# Fitting a minibinder to a helical surface of a tail assembly chaperone

This site on a tail assembly chaperone posed a problem of mixed chemistry. Its helices presented nonpolar side chains, which gain from burial, alongside charged and amide groups, which need new partners when stripped of water. A 65-residue minibinder had to accommodate both. All structures and effects on binding were computed, and none has been checked by experiment.

Target sequence: MSNVFTLDSLREETLRRYAPTKIELSDGSQVELKSVLKLKKKAREAVQEALKEIDNLDELAGDEDDEESDAELAEIVCEAIAKIIRLICTTPRKLLAELEHEDPQIQANLYTAVLTKWIGETQLGEAESSPA

Starting binder sequence: SRRIRRIIELLMENADPEQFEYLYEKAVEILYEEYRQGDISKFVLKYQIFAVKIQFYYIYYIYNN

Predicted complex (target, then binder):
């Protein structure tokens, strides 16, 4: 029986797509990020609008390529991602407090790591033929 | 940039998985070219590549579920 699948495995695959992404904090507690499939249309549109702020970084950047201008741009990146975290996380203040750092470039890296985990965890299994 | 936003708009109009891969690769190529030409910094390149990646997987998942 080369093509037989259990109903339990098919059910589990389906439920996994709707399952939240869980992140363990330093105190051992967990925060949850909603699956993309659980976002209502208005929230999905708001996520897209926040990502456009990063798409527009080149319009906000000056001619300088130094640490101070990078820090200013990092703050913009953090603001955009924080908007997304507030839309997808059930306890966003707790998560954002855990990710906070005095160096805005380090904070931006931590914020992007969270979003990368969010989008990759729930979608990589379904997007095996996705872009490299 | 406007070219990247146009690519994202095309993704939202098209659910074909082959188009997703092609458009993602094209978007990354555009960003690297802008960097090579000196139009964007290494910092801007890093985060615009990140934003493109998130948007592509985000739209792909919505359209394929």
């Amino acid at each position: 029986m080369s093509n037989v699948f259990t109903l339990d495995s098919l059910r589990e695959e389906t439920l996994r797509r709707y399952a939240p992404t869980k992140i363990e904090l330093s105190d051992g507690s967990q925060v949850e990020l909603k699956s993309v499939l659980k976002l209502k249309k208005k929230a999905r549109e708001a996520v897209q609008e926040a990502l456009k702020e990063i798409d527009n970084l080149d319009e906000l950047a000056g001619d300088e390529d130094d640490e101070e201008s990078d820090a200013e741009l990092a703050e913009i990146v953090c603001e955009a991602i924080a908007k997304i975290i507030r839309l997808i996380c059930t306890t966003p203040r707790k998560l954002l407090a855990e990710l906070e750092h005095e160096d805005p470039q380090i904070q931006a890296n931590l914020y992007t790591a969270v979003l990368t985990k969010w989008i990759g965890e729930t979608q990589l299994g379904e997007a095996e033929s996705s872009p490299a | 940039s406007r070219r990247i936003r146009r690519i994202i708009e095309l993704l939202m109009e098209n659910a074909d998985p082959e188009q997703f891969e092609y458009l993602y690769e094209k978007a990354v190529e555009i960003l690297y070219e802008e960097y090579r030409q000196g139009d964007i910094s290494k910092f801007v390149l890093k985060y615009q590549i990140f934003a493109v990646k998130i948007q592509f997987y985000y739209i792909y998942y919505i359209y394929n579920n």

Binder helix 3 supplied most of the starting interface, while R5 reached from helix 1 to target N56 and E59. Each variant was made from the best design so far, called the template. Residues belong to the binder unless assigned to the target.

(1) Variant K26R+Q55R gave a binder predicted to be on par with the template, which was retained. In helix 3, Q55 had lain against target L51 and hydrogen-bonded to target D55. Arginine kept the former contact, formed a salt bridge with the aspartate and bonded to target Q48, but binder Q48 lost its bond to target D58, perhaps offsetting these gains. Position 26, in helix 2, made no lasting contact.

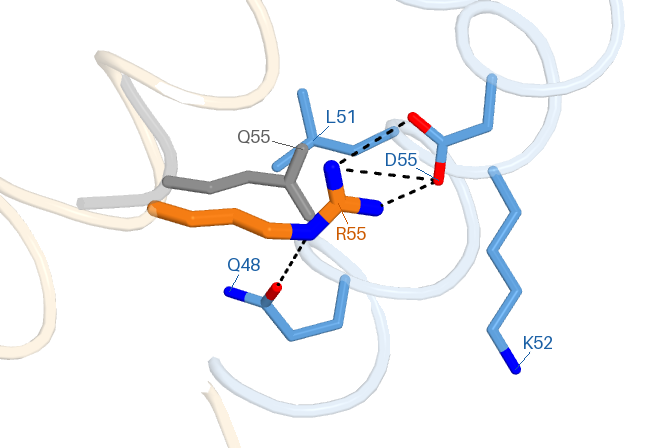
Q55R, with the old side chain in gray, the new in orange, and target Q48, L51, K52 and D55 in blue. The close-ups each come from a single predicted structure, whose polar contacts are dashed; only those that persist from model to model count as bonds in the text.

(2) The I40V+A51S variant was predicted to bind far less strongly and was discarded. A51, in helix 3, had rested against target I54, whereas loop residue I40 only grazed target D58. The variant could not be placed reliably. Burying a hydroxyl beside nonpolar atoms may have been costly, although the edits were not tested separately.

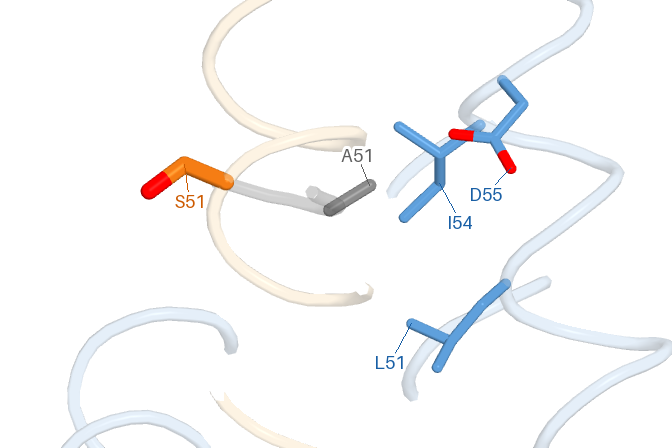
A51S, overlaid on the template's pose, near target L51, I54 and D55.

(3) With I40T+Y47K, modelled binding deteriorated sharply, and the template stood. Y47, in helix 3, had covered target V77, A108 and T112 and hydrogen-bonded to target N109. No dependable complex emerged. Lysine plausibly fitted this uncharged patch poorly, though the loop edit may also have contributed.

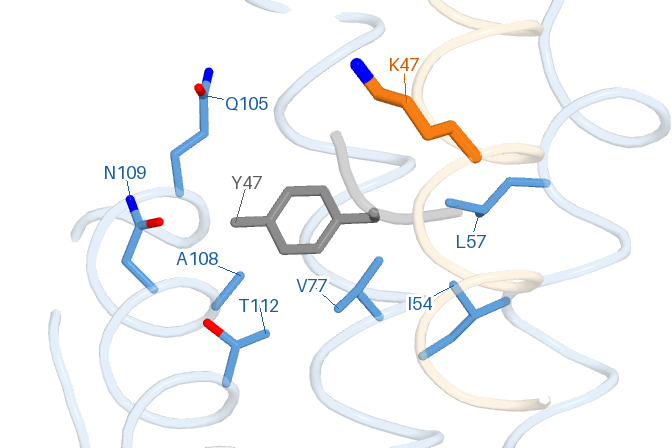
Y47K, overlaid on the template's pose, near target V77, A108, N109 and T112.

(4) Variant Y24E+I62F gave a binder predicted to be looser than the template and was dropped. Near the end of helix 3, F62 met target V36 and R44 as isoleucine had, but Y58 lost contact with target W118 and I119. The larger ring may have disturbed its neighbour's seating. Position 24, in helix 2, had no stable partner on the target.

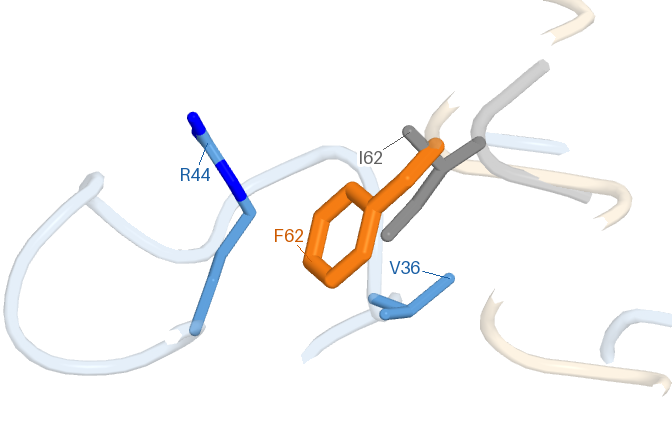
I62F beside target V36 and R44.

(5) The I54F+Q55H variant was predicted to bind more strongly and became the template. Midway along helix 3, isoleucine had contacted target L51, L115 and I119; phenylalanine gave up the last but reached target V47 and W118. H55 preserved glutamine's contacts and also lay against target D55, while R5 gained a salt bridge to target D58. Fuller coverage of the nonpolar surface and closer pairing with its acidic edge could both have helped.

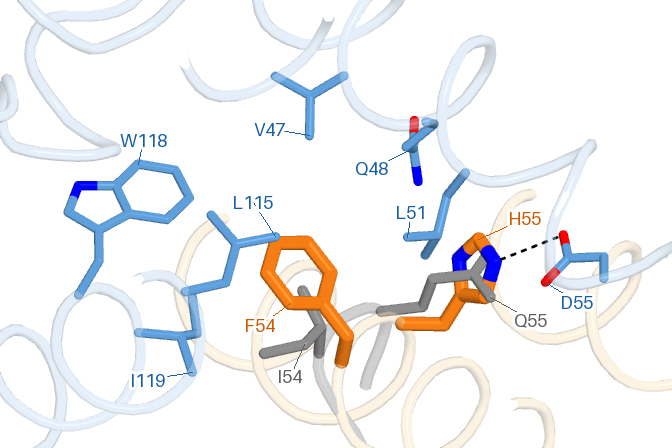
I54F+Q55H among target V47, L51, D55, L115, W118 and I119.

(6) With F43N+Y57H, computed binding remained essentially unchanged, and neither edit was adopted. At the start of helix 3, F43 had spread across target L57, D70, L73, A74 and Q105. Asparagine instead hydrogen-bonded to target D70 and Q105, while Y47 took over target L57 and A74, possibly compensating. Further along the helix, position 57 exchanged target E126 for I119.

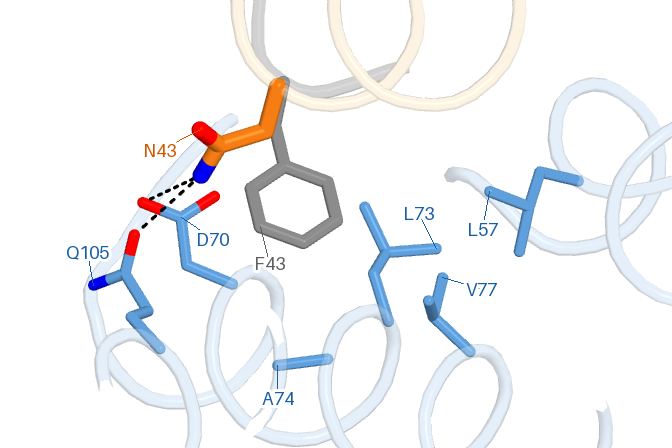
F43N near target L57, D70, L73, A74 and Q105.

(7) Variant F20I+Y61I gave a binder predicted to be tighter, and both edits were carried forward. Late in helix 3, I61 retained tyrosine's contacts with target V36, L37 and Q123, lost those with target T122, including a backbone hydrogen bond, and added target I119. F54 and Y57 also gained contact with that residue, suggesting that a compact side chain let the helix settle better. Position 20, in helix 2, made no persistent contact, but an indirect contribution remained possible.

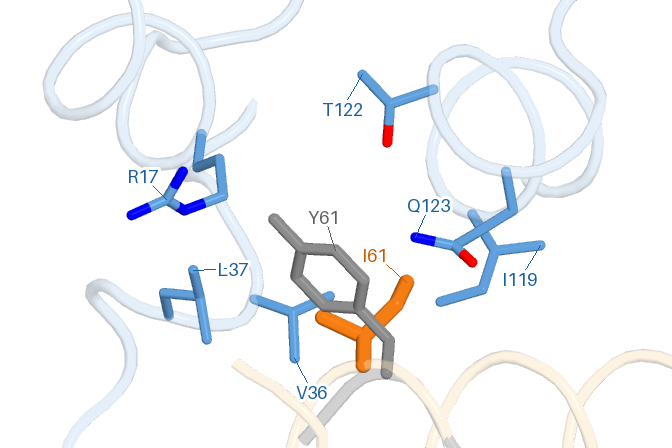
Y61I near target V36, L37, I119, T122 and Q123.

(8) The M12R+F54M variant was expected to bind less strongly and was set aside. Methionine kept most of phenylalanine's partners but lost target V47, and Y58 lost target W118. In helix 1, R12 still touched target Q48 but brought positive charge near target K52. Reduced packing, repulsion or both could have been responsible.

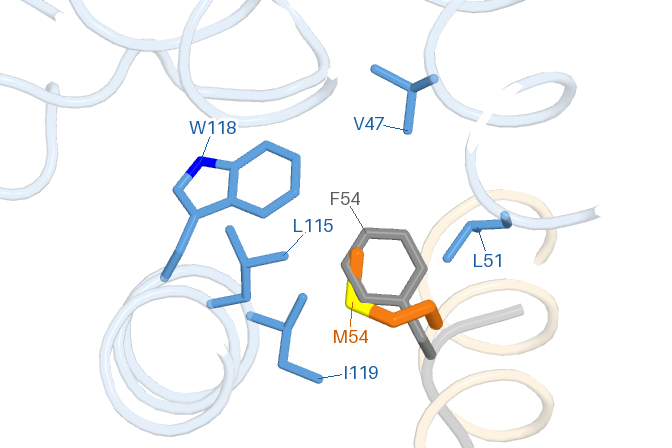
F54M among target V47, L51, L115, W118 and I119.

(9) With E9R+F43V, predicted binding held roughly level, and the template was kept. Of phenylalanine's partners, valine retained only target D70, and Y47 again picked up target L57 and A74. A ring at position 43 thus appeared dispensable. Position 9, in helix 1, formed no regular contact with either charge.

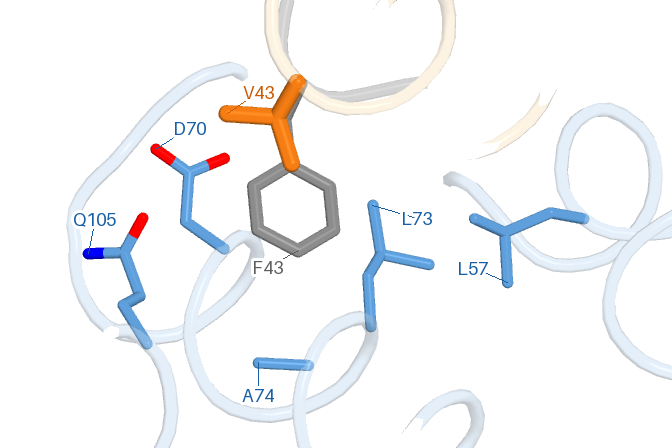
F43V near target L57, D70, L73, A74 and Q105.

(10) Variant M12R+Y57K gave a binder computed to be comparable to the template and was not adopted. Lysine maintained tyrosine's contact with target I119, presumably through its aliphatic stem, but lost target Q123. R12 again approached target K52. Its apparent tolerance here pointed to F54M as the likelier liability in variant 8, without proving it.

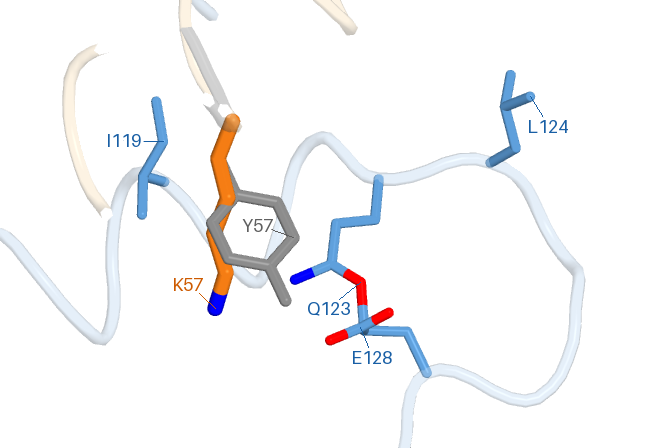
Y57K near target I119, Q123, L124 and E128.

(11) The S41R+Y47L variant was predicted to bind much less strongly and was rejected. Loop residue S41 had touched target D65, and Y47 had covered target V77, A108 and T112. The new arrangement was too uncertain to interpret. Leucine may have lacked the ring's reach, or arginine may have crowded the loop.

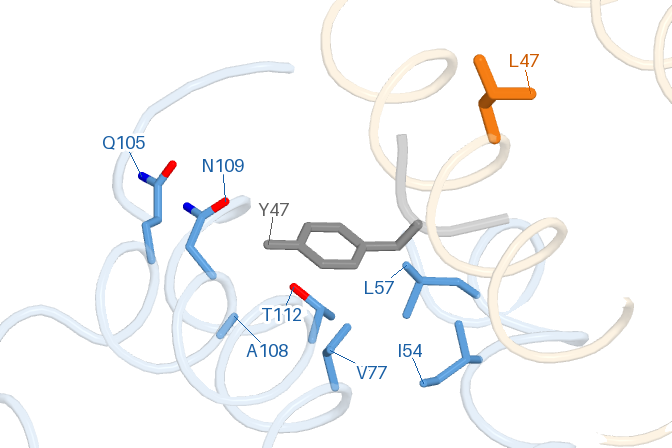
Y47L, overlaid on the template's pose, near target V77, A108 and T112.

(12) With R5Q+H55Y, modelled binding deteriorated greatly, leaving the template in place. R5 had formed salt bridges with target D58 and E59 and hydrogen bonds with target N56 and the D55 backbone. Glutamine offered only hydrogen bonds to target N56 and E59. Because Y55 reproduced histidine's contacts, the lost charge was the more evident explanation, although tyrosine's bulk could also have mattered.

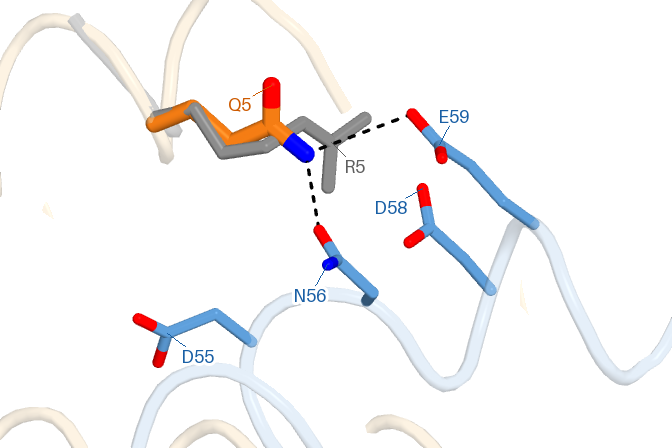
R5Q beside target D55, N56, D58 and E59.

(13) Variant I40L+Y47V gave a binder predicted to be far looser and was discarded. No trustworthy placement was found. I40 had merely brushed target D58, whereas valine probably could not span tyrosine's patch between target V77 and T112. The loop edit nevertheless prevented a firm attribution.

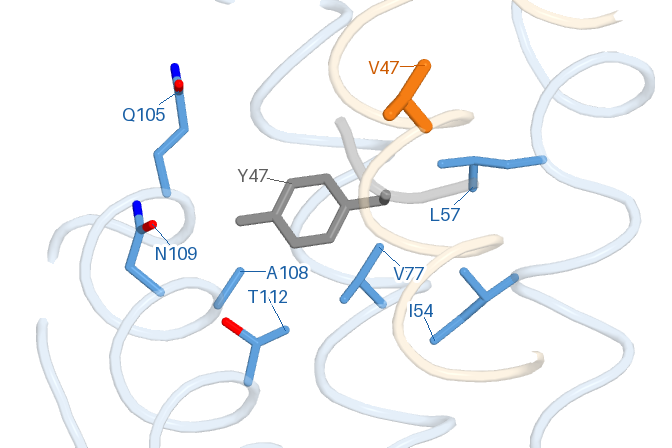
Y47V, overlaid on the template's pose, near target V77, A108 and T112.

(14) The F50V+I62E variant was computed to bind far less strongly and was dropped. In helix 3, F50 had contacted target I81, T112 and L115; valine reached only the threonine. E62 replaced packing against target V36 and R44 with a salt bridge to the latter. That ion pair apparently could not repay the nonpolar contact lost at both positions.

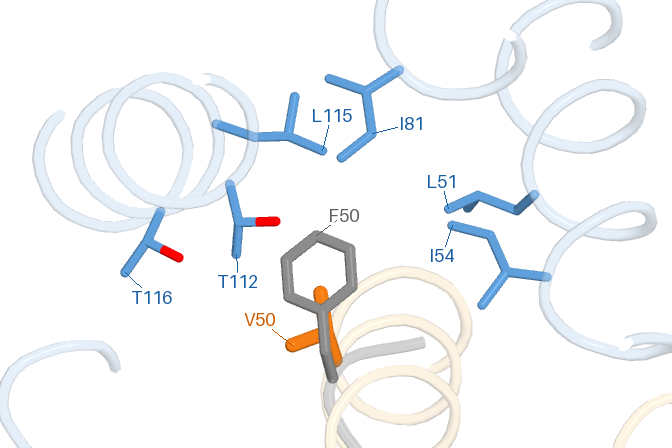
F50V among target L51, I54, I81, T112 and L115.

(15) With I40Y+K46N, predicted binding fell steeply relative to the template, which was retained. K46, in helix 3, had hydrogen-bonded to target N109. Asparagine may have been too short to do so, or tyrosine too bulky for the loop, but without a credible complex the contacts could not settle the cause.

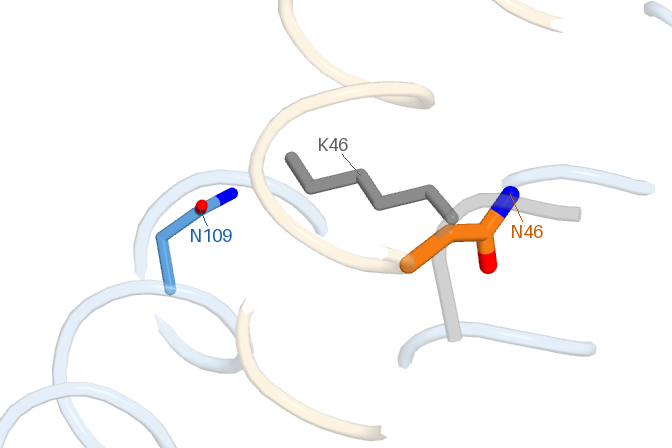
K46N, overlaid on the template's pose, beside target N109.

(16) Variant R5L+H55M gave a binder expected to be looser and was not kept. L5 contacted only target D55, forfeiting arginine's salt bridges. M55 lay against target Q48 and L51 without histidine's hydrogen bond to target D55. Both edits withdrew polar partners from the acidic edge, a plausible source of the loss.

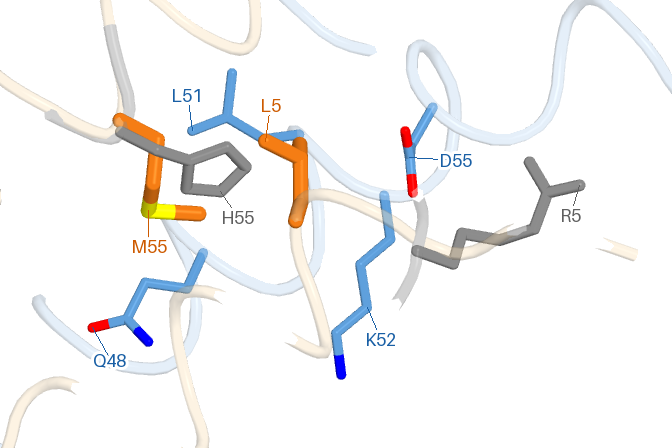
R5L+H55M, with the template overlaid on the new pose, near target Q48, L51, K52 and D55.

(17) The F54Y+I62S variant was predicted to bind much less strongly and was rejected. Y54 lost target L115 and carried a hydroxyl into nonpolar surroundings. S62 lost target V36 and scarcely reached target R44, whose backbone no longer bonded to Y58. Added polarity and diminished packing probably both contributed.

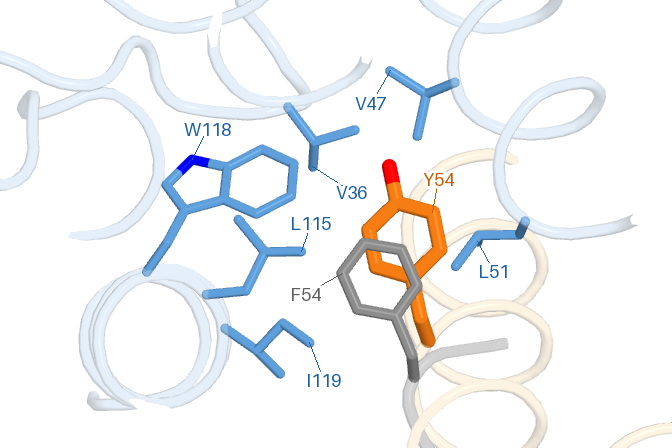
F54Y among target V47, L51, L115, W118 and I119.

The best design was therefore variant 7, carrying F20I+I54F+Q55H+Y61I. Its predicted binding was far better than that of the starting design, and its interface was modelled with confidence.

Final binder sequence: SRRIRRIIELLMENADPEQIEYLYEKAVEILYEEYRQGDISKFVLKYQIFAVKFHFYYIYIIYNN

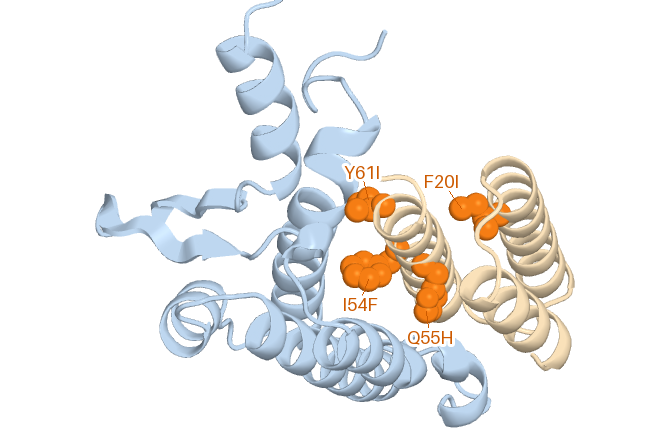
The final complex, with the target in pale blue, the binder in pale orange and side chains differing from the start as orange spheres.

Overall, the predictions favored a largely nonpolar face on helix 3: Y47 against target V77, A108 and T112, F50 against target I81 and L115, and F54 and the unedited Y58 against target V47, W118 and I119. Branched aliphatic side chains at positions 61 and 62 suited the surface around target V36. Along the polar margins, the favored designs placed a cation at position 5 for target D58 and E59, a hydrogen-bonding group at 55 for target D55, and lysine at 46 for target N109. Positions 43 and 57 tolerated varied chemistry. Although paired edits left individual effects uncertain, the predictions argued against removing the rings at 47, 50 or 54, adding polarity at 51, 54 or 62, enlarging 62, neutralizing 5, or altering the loop at 40 and 41.